Scientist: The target is a bacterial metallophosphoesterase, possibly a single domain of it: MTGSNGVEVGVLNIMGTVFMHPTLDCPFRCVDDVLTRKPETLKVILVDFHAEATSEKVAMGWYLDGRVSGVVGTHTHVPTADERVLPKGTAHISDVGMTGCYNSVIGVETSGILKRFVDRVPERMEPASGPGSVCGVVIDVDETSGLSRSIERVRVDEN

The starting minibinder is: MKELLFKLIKIIARFLVKIIKKKESNIYEVFILTPDDTYMFFFSDDEEALEELKKKLKKEYKDEKNKASINFKKSSRYILIFEVLLQ

Backbone model:
Amino acid sequence: MTGSNGVEVGVLNIMGTVFMHPTLDCPFRCVDDVLTRKPETLKVILVDFHAEATSEKVAMGWYLDGRVSGVVGTHTHVPTADERVLPKGTAHISDVGMTGCYNSVIGVETSGILKRFVDRVPERMEPASGPGSVCGVVIDVDETSGLSRSIERVRVDEN
Amino acid sequence: MKELLFKLIKIIARFLVKIIKKKESNIYEVFILTPDDTYMFFFSDDEEALEELKKKLKKEYKDEKNKASINFKKSSRYILIFEVLLQ
């Protein structure tokens, strides 16, 4: 991607393996292959690490510290409060969280999912309905170095 | 600069939540600031939700100096990238 001033922005979507499908390739080596092949002029790089295990998410942040602009986790739907700029300048957060209805069990209507967990009765999971919230992060990146100055969580409620 | 971004996020929230409820899907958001630009990244497994979001963003910013670019990955996740020129 090239911005209005000629800045290229790279985006990688990587799937984690722990508590995921067992046939997935190693995400750390996958990222290495991509970074080895990238143009030297590509400085701003965002990694979406779609993973379940917190340890794998945190490990990916450290693995890429100093090599990319940001490593953000997705998948678990729950925003984490561990956002930080790592020592070599990579922004990291274990999960940015979903945008959706938070009066829910991670997006699912509470009544049905509770029957499934508590009563162990098969129940159709229905999407939650109610006020929604936007969750995300804002990353301030130095386009020359590709390293980040700050990361901040945002949450904007519908009302 | 961040103040302008938060105003934009509030505007986008008006229809982002509506799209998510209508499509019954999840969208993740990451915003990147550089000195001259703002990039908005939206990730979802629901291509139709991202397409609807794209249409709303293009309509909202059609006559602006802001630019929108879209990058769809051929993976299990789709990406919408929207570039905004901050003043």

Colleague: The structures and all effects on binding come from computational predictions, not measurements.

Scientist: The first trial changes binder Ile81 to Val, in the fourth strand, where the isoleucine rests against target Met1. What happens?

Colleague: It is predicted to destabilize the complex severely, leaving no reliable binding arrangement. Valine is only one carbon shorter, and that contact does not explain so large an effect.

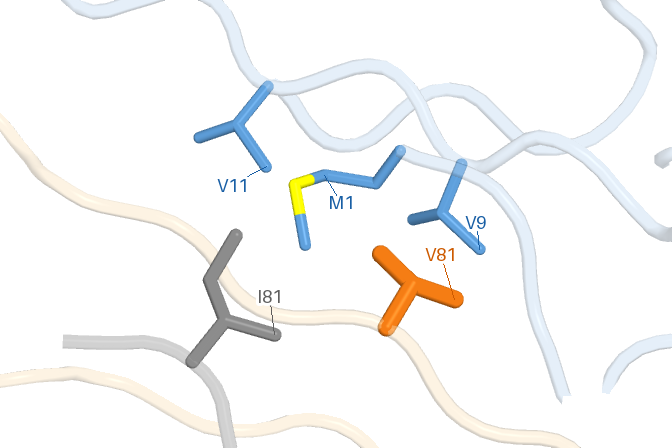
Ile81 to Val overlaid on the earlier pose, with the old side chain gray, the new one orange and target Met1, Val9 and Val11 blue. Here and below, any dashes link polar atoms that lie close in one sampled model; the text goes by what most predictions agree on, which may be fewer bonds.

Scientist: What about Lys10 to Tyr? That lysine, in the binder's first helix, lies against target Val156.

Colleague: The variant is predicted to bind far worse, and its position on the target is uncertain. A rigid ring may not fit where a flexible chain does.

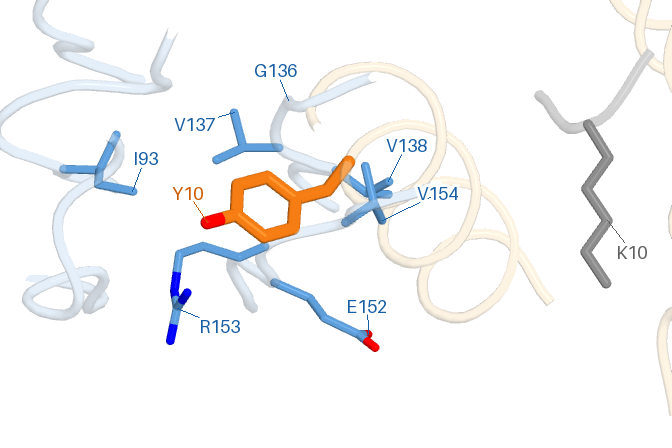
Lys10 to Tyr overlaid on the earlier pose, with target Val138, Glu152 and Val154.

Scientist: In the same helix, Leu16 touches target Val134. How does Leu16 to Ile fare?

Colleague: It is predicted to be neutral, so the starting design remains the running best. The isoleucine meets target Thr99 instead, while binder Glu29 picks up the Val134 contact. Hydrogen bonds are gained and lost elsewhere, and the changes may simply balance.

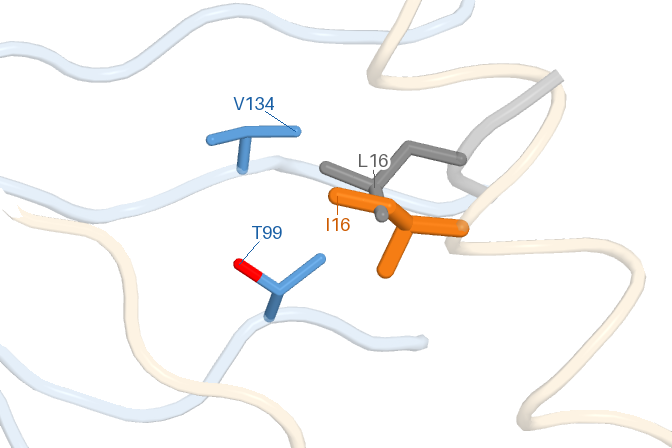
Leu16 to Ile, with target Thr99 and Val134.

Scientist: Next is Glu29 to Arg, in the binder's first strand. The glutamate hydrogen-bonds to target Thr99, and its backbone pairs with target Val137.

Colleague: That is predicted to be deleterious. Arginine still bonds to Thr99 and reaches target Val134, but the backbone pairing goes. Binder Lys2, Leu5 and Phe6 also lose their contacts, suggesting that the long, positive side chain disturbs how the helix sits.

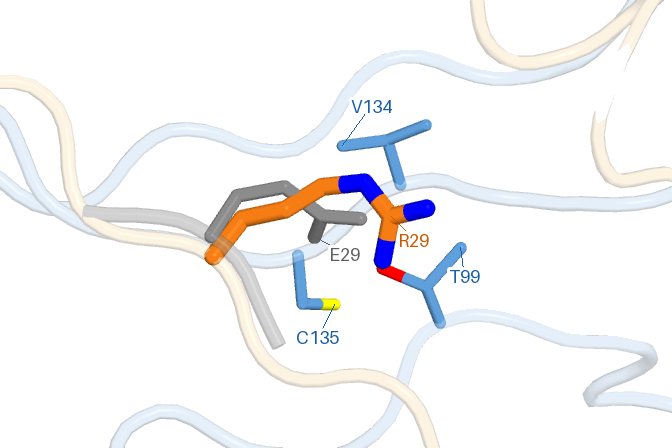
Glu29 to Arg, with target Thr99, Val134 and Cys135.

Scientist: And Val30 to Ile together with Lys67 to Tyr? The valine nestles among target Leu46, Val72 and Val137, and the lysine, in a loop, touches target Ser4.

Colleague: The pair is predicted to be strongly deleterious, with no dependable placement of the binder. Isoleucine might overfill a snug hydrophobic site, but the tyrosine could also be responsible.

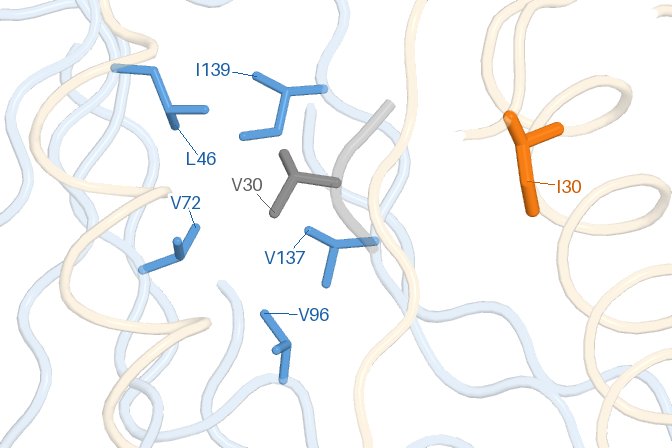
Val30 to Ile overlaid on the earlier pose, with target Leu46, Val72 and Val137.

Scientist: What does Ser69 to Glu do? This serine, in the third strand, only grazes target Met1.

Colleague: It is predicted to stabilize the complex, and the variant becomes the running best. Glu69 has no lasting contact with the target, and binder Asp36 loses a hydrogen bond to target Asn5, so the contacts do not explain the gain.

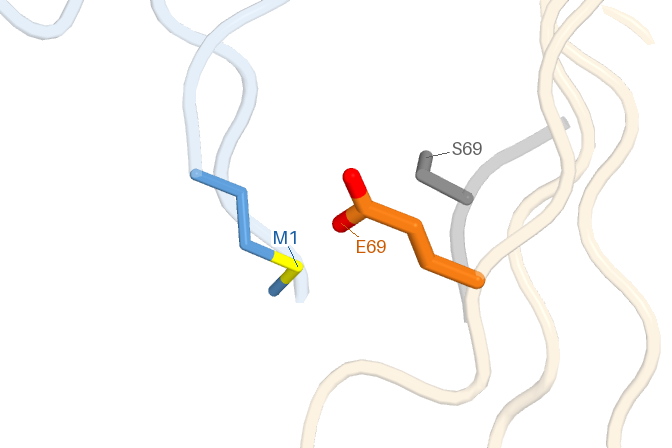
Ser69 to Glu, with target Met1.

Scientist: With Glu69 in place, the next trial combines Ala13 to Pro and Tyr39 to His. The helical alanine sits against target Val134 and Val156, and the tyrosine, in the second strand, against target Val9.

Colleague: This design is predicted to bind much worse and has no well-defined pose. Proline tends to break helices, and histidine offers less hydrophobic surface than tyrosine. Either could account for it.

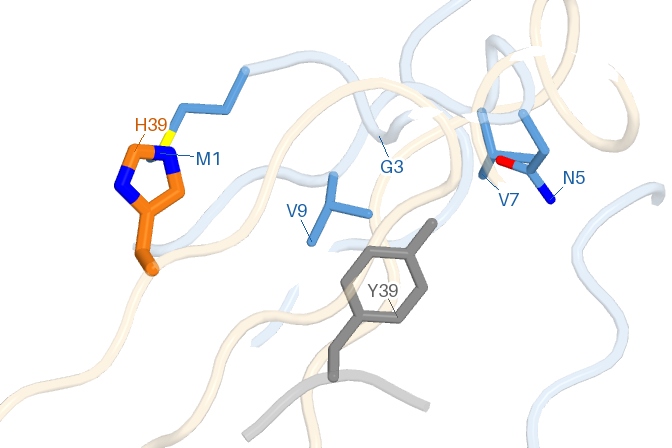
Tyr39 to His overlaid on the earlier pose, with target Val7 and Val9.

Scientist: How about Leu16 to Asp with Lys74 to Thr? Leu16 contacts target Val134, while Lys74, in the third strand, has no regular partner on the target.

Colleague: Together they are predicted to destabilize the complex greatly, and no trustworthy arrangement emerges. A charge beside a hydrophobic valine is a plausible cause, given that isoleucine is tolerated there, but neither substitution is tried alone.

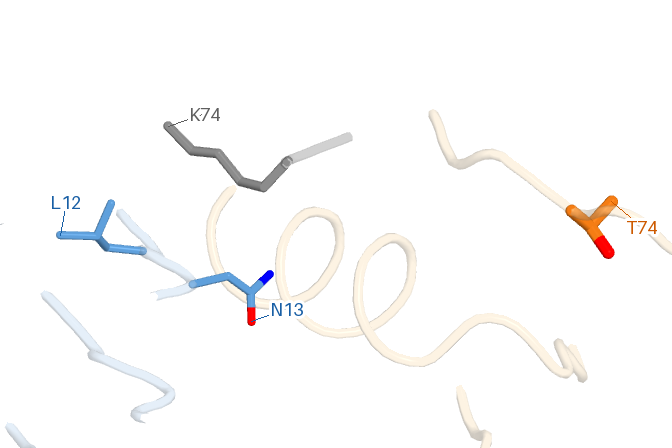
Lys74 to Thr overlaid on the earlier pose, with target Leu12 and Asn13.

Scientist: Then Phe6 to Tyr with Leu16 to Met, both in the first helix? In the starting design, they lie against target Val154 and Val134, respectively.

Colleague: The combination is predicted to be highly deleterious, leaving the binder's placement unresolved. An added hydroxyl or a more flexible chain might unsettle the packing, though changes this conservative offer no clear explanation.

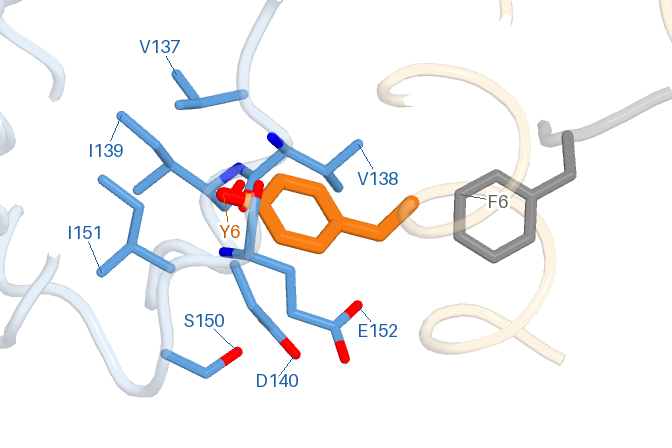
Phe6 to Tyr overlaid on the earlier pose, with target Val138, Asp140 and Glu152.

Scientist: What of Lys10 to Phe plus Arg77 to Ala? Lys10 touches target Val156. Arg77, in a loop, forms a salt bridge with target Asp48, hydrogen-bonds to His50 and leans on Asn13 and His50.

Colleague: The variant is predicted to bind far worse, without a credible docking position. Alanine cannot make those polar interactions. However, tyrosine alone at position 10 has a similar outcome, so the ring could be enough.

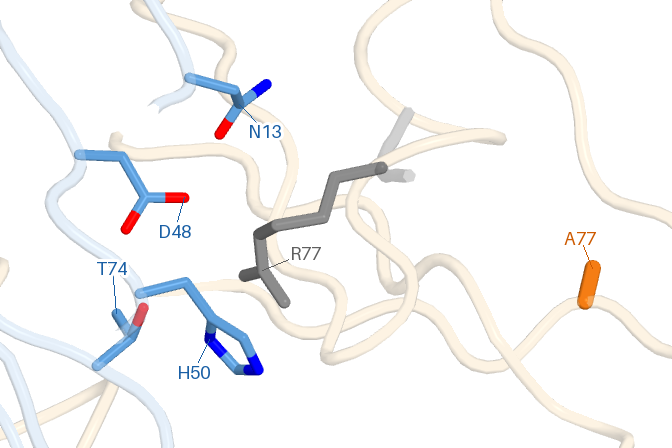
Arg77 to Ala overlaid on the earlier pose, with target Asn13, Asp48 and His50.

Scientist: Now Glu29 to Val with Asp37 to Tyr. The glutamate hydrogen-bonds to target Thr99, and the aspartate, in a loop, just brushes target Asn5.

Colleague: These are predicted to be beneficial, and both join Glu69 in the running best. Val29 settles against target Val134 and Tyr37 against target Val7. Trading charges for hydrophobic packing may help, and valine suits a strand. Arginine also reaches Val134, so that contact alone is no guarantee, and the credit belongs to the pair.

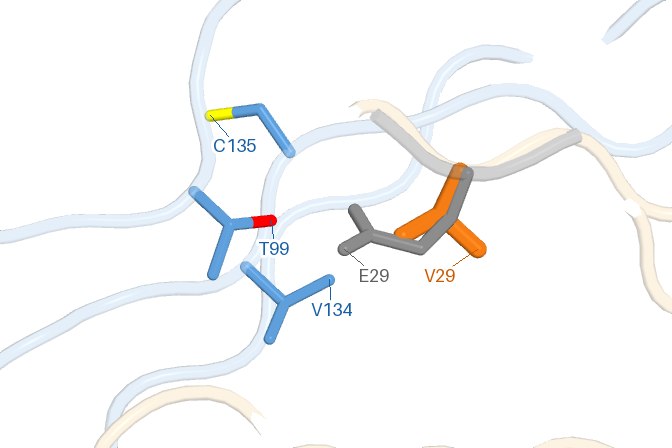
Glu29 to Val, with target Thr99, Val134 and Cys135.

Scientist: What follows from Asp36 to Thr with Tyr78 to Phe? Both are in loops, with Asp36 near the like charge of target Glu143 and Tyr78 scarcely reaching target Asn13.

Colleague: They are predicted to destabilize the complex. Thr36 hydrogen-bonds to Glu143, and Phe78 has no persistent target contact. The binder shifts, losing Lys21's salt bridge with target Glu158 and Lys10's contact with target Val156. Those losses may outweigh the relief from repulsion.

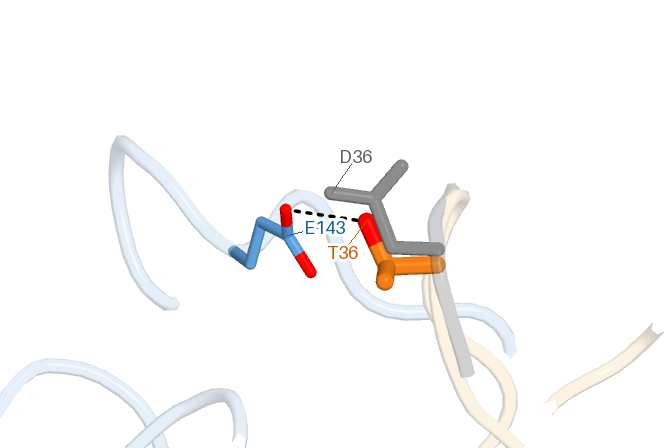
Asp36 to Thr, with target Glu143.

Scientist: And Ile20 to Tyr with Tyr28 to Asn? Ile20, in the first helix, touches target Thr99. Tyr28, in the first strand, covers target Thr74, His77 and Val96 through Met98, and hydrogen-bonds to His77 and the His75 backbone.

Colleague: This variant is predicted to bind better, and both substitutions enter the running best. Tyr20 lies along target Thr99, Gly100 and Cys101, bonding to the Cys101 backbone. Asn28 keeps the Thr74 and Val96 contacts and bonds to the target's Gly97 backbone.

The binder shifts too. Its Asn26 trades a hydrogen bond to target His77 for one to the Thr99 backbone, and its Val30 reaches target Ile139, while Lys10 and Val17 give up contacts. The target loop's backbone probably suits these polar partners, though the effects of the two substitutions cannot be separated.

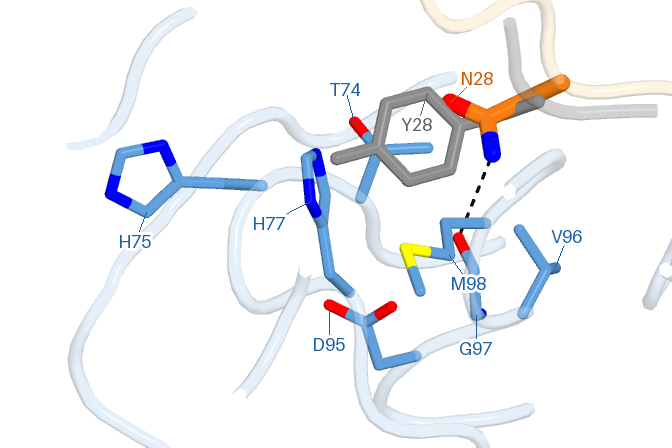
Tyr28 to Asn, with target Thr74, His77, Val96 and Gly97.

Scientist: How does Asn26 to Glu fare alongside Asn71 to Lys? Asn26, in a loop, touches target Met98 and bonds to the Thr99 backbone. Asn71, in the third strand, has no stable target contact.

Colleague: The pair is predicted to be deleterious. Glu26 still touches Met98 but bonds to target His77 instead, and binder Tyr20 loses its bond to target Cys101. Lys71 finds no steady partner. The lost backbone bonds are a likely cause, although an indirect effect of the lysine is possible.

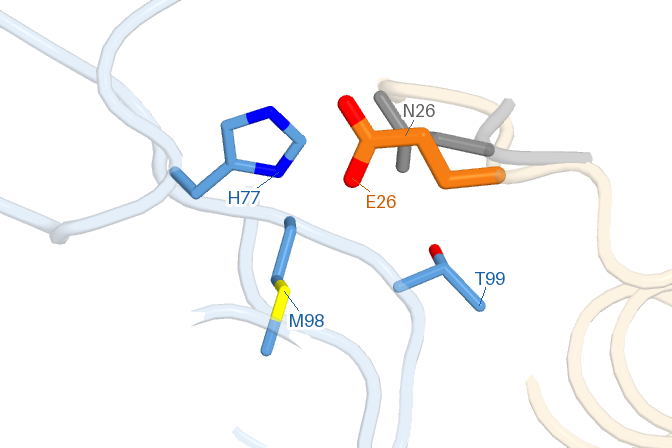
Asn26 to Glu, with target His77, Met98 and Thr99.

Scientist: What about Ala13 to Leu on its own, where the helix meets target Val134 and Val156?

Colleague: It is predicted to destabilize the complex severely. Leucine touches both valines and adds target Val154, but binder Val30 loses target Ile139. The extra bulk may wedge the binder away, so more local contact need not mean a better fit.

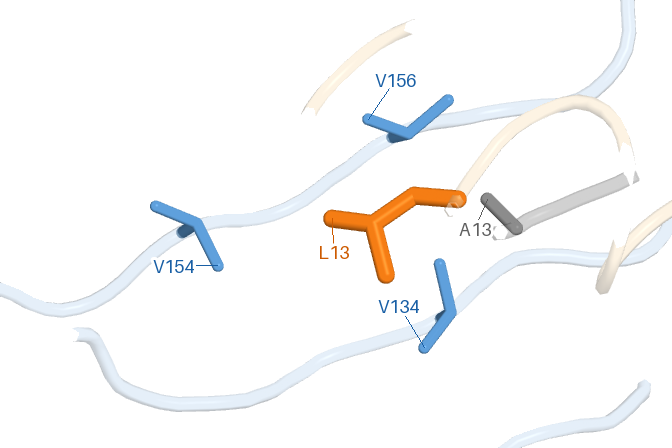
Ala13 to Leu, with target Val134, Val154 and Val156.

Scientist: Next come Thr34 to Lys and Phe43 to Leu. The threonine, in a loop, skims target Val141 and Glu143. The phenylalanine, in the second strand, rests on target Val11, Leu46 and Asp48.

Colleague: The design is predicted to bind worse. Lys34 bonds to the Val141 backbone and touches Glu143, but binder Leu33 loses its backbone pairing with Val141. Leu43 retains only Asp48, and binder Pro35 and Tyr39 lose interactions too. Weaker strand pairing and reduced hydrophobic cover could both contribute.

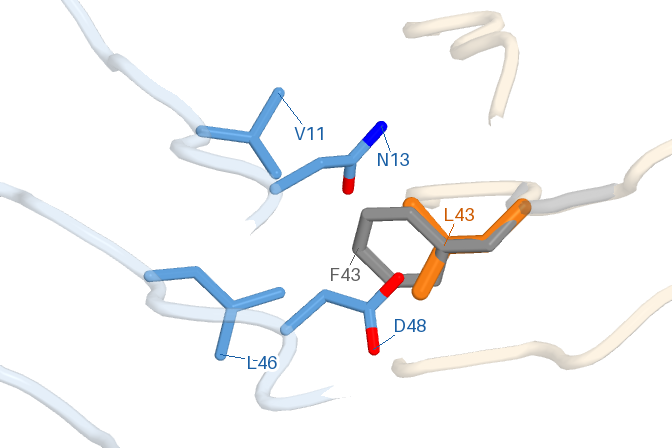
Phe43 to Leu, with target Val11, Leu46 and Asp48.

Scientist: And Phe41 to Trp? That ring, also in the second strand, sits on target Val9, Val11 and Leu46.

Colleague: It is predicted to be deleterious. Tryptophan leaves Val9 and reaches target Val44 and Ile45. Despite gains elsewhere, binder Ile32 loses Val44, and Tyr39 loses its bond to the target's Val7 backbone. The larger ring seems to displace its neighbors.

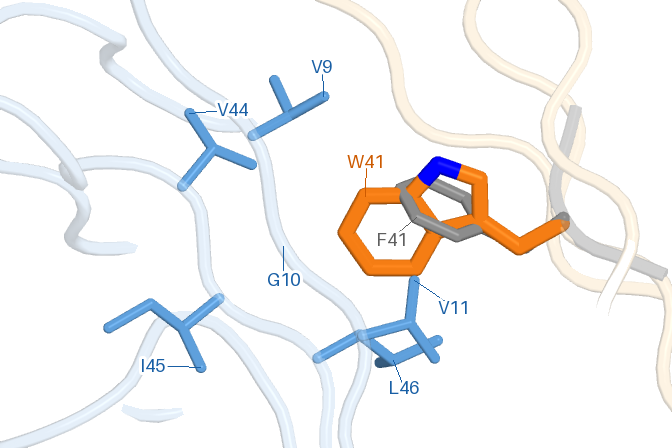
Phe41 to Trp, with target Val9, Val11, Val44 and Leu46.

Scientist: What about Lys10 to Gln with Phe43 to Tyr? Lys10 now has no consistent target contact, and Phe43 covers target Val11, Leu46 and Asp48.

Colleague: They are predicted to destabilize the complex. Gln10 touches target Val156, Tyr43 keeps the same partners, and some packing appears near the target's N-terminus. Binder Tyr39 again loses its bond to target Val7, which may matter, but the contacts do not single out either substitution.

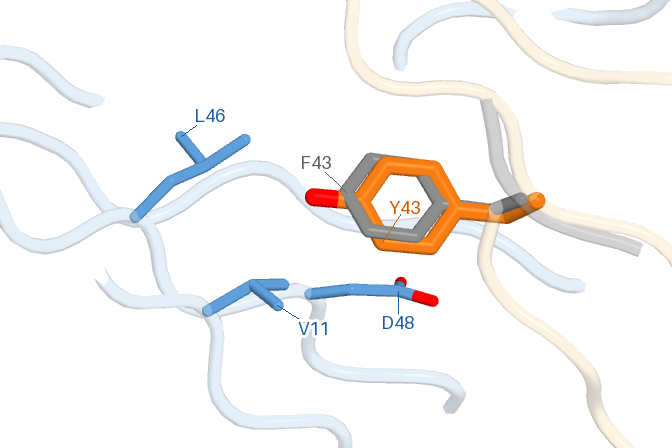
Phe43 to Tyr, with target Val11, Leu46 and Asp48.

Scientist: Which design comes out best overall?

Colleague: The one carrying Ile20 to Tyr, Tyr28 to Asn, Glu29 to Val, Asp37 to Tyr and Ser69 to Glu. It is predicted to bind far better than the start, with a confidently modelled interface.

Its sequence is: MKELLFKLIKIIARFLVKIYKKKESNINVVFILTPDYTYMFFFSDDEEALEELKKKLKKEYKDEKNKAEINFKKSSRYILIFEVLLQ

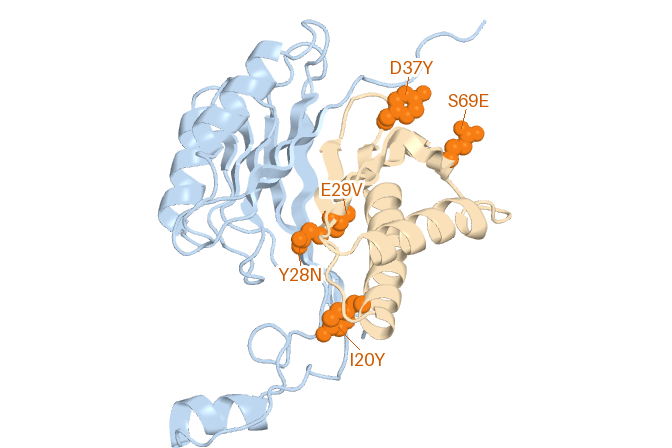
The whole final complex, with the target pale blue, the binder pale orange and the side chains that differ from the start as orange spheres.

Scientist: So what does this target want from a binder?

Colleague: The predictions favor a strand that pairs, through binder Phe31 and Leu33, with the backbone of target Val137, Ile139 and Val141. Around it they favor closely fitted hydrophobic side chains. Binder Val30 and Ile32 cover target Leu46 and its neighbors, while Tyr39, Phe41, Phe43, Ile79 and Ile81 spread over the surface around target Val9 and Val11.

On the helix, they favor a small residue at position 13, a branched hydrophobic one at 16, and Lys21 opposite target Glu158. At the target's loop from Gly97 to Cys101, they favor side chains that hydrogen-bond to backbone, as binder Tyr20, Asn26 and Asn28 do. Val29 and Tyr37 are favored as a pair, and Glu69 for reasons the contacts leave unclear.

They disfavor extra bulk at binder positions 13 and 41, a ring at 10, arginine at 29 and shortening Ile81. Proline in the helix, a charge at 16 and replacing Phe43 also look risky, though that evidence comes only from paired substitutions.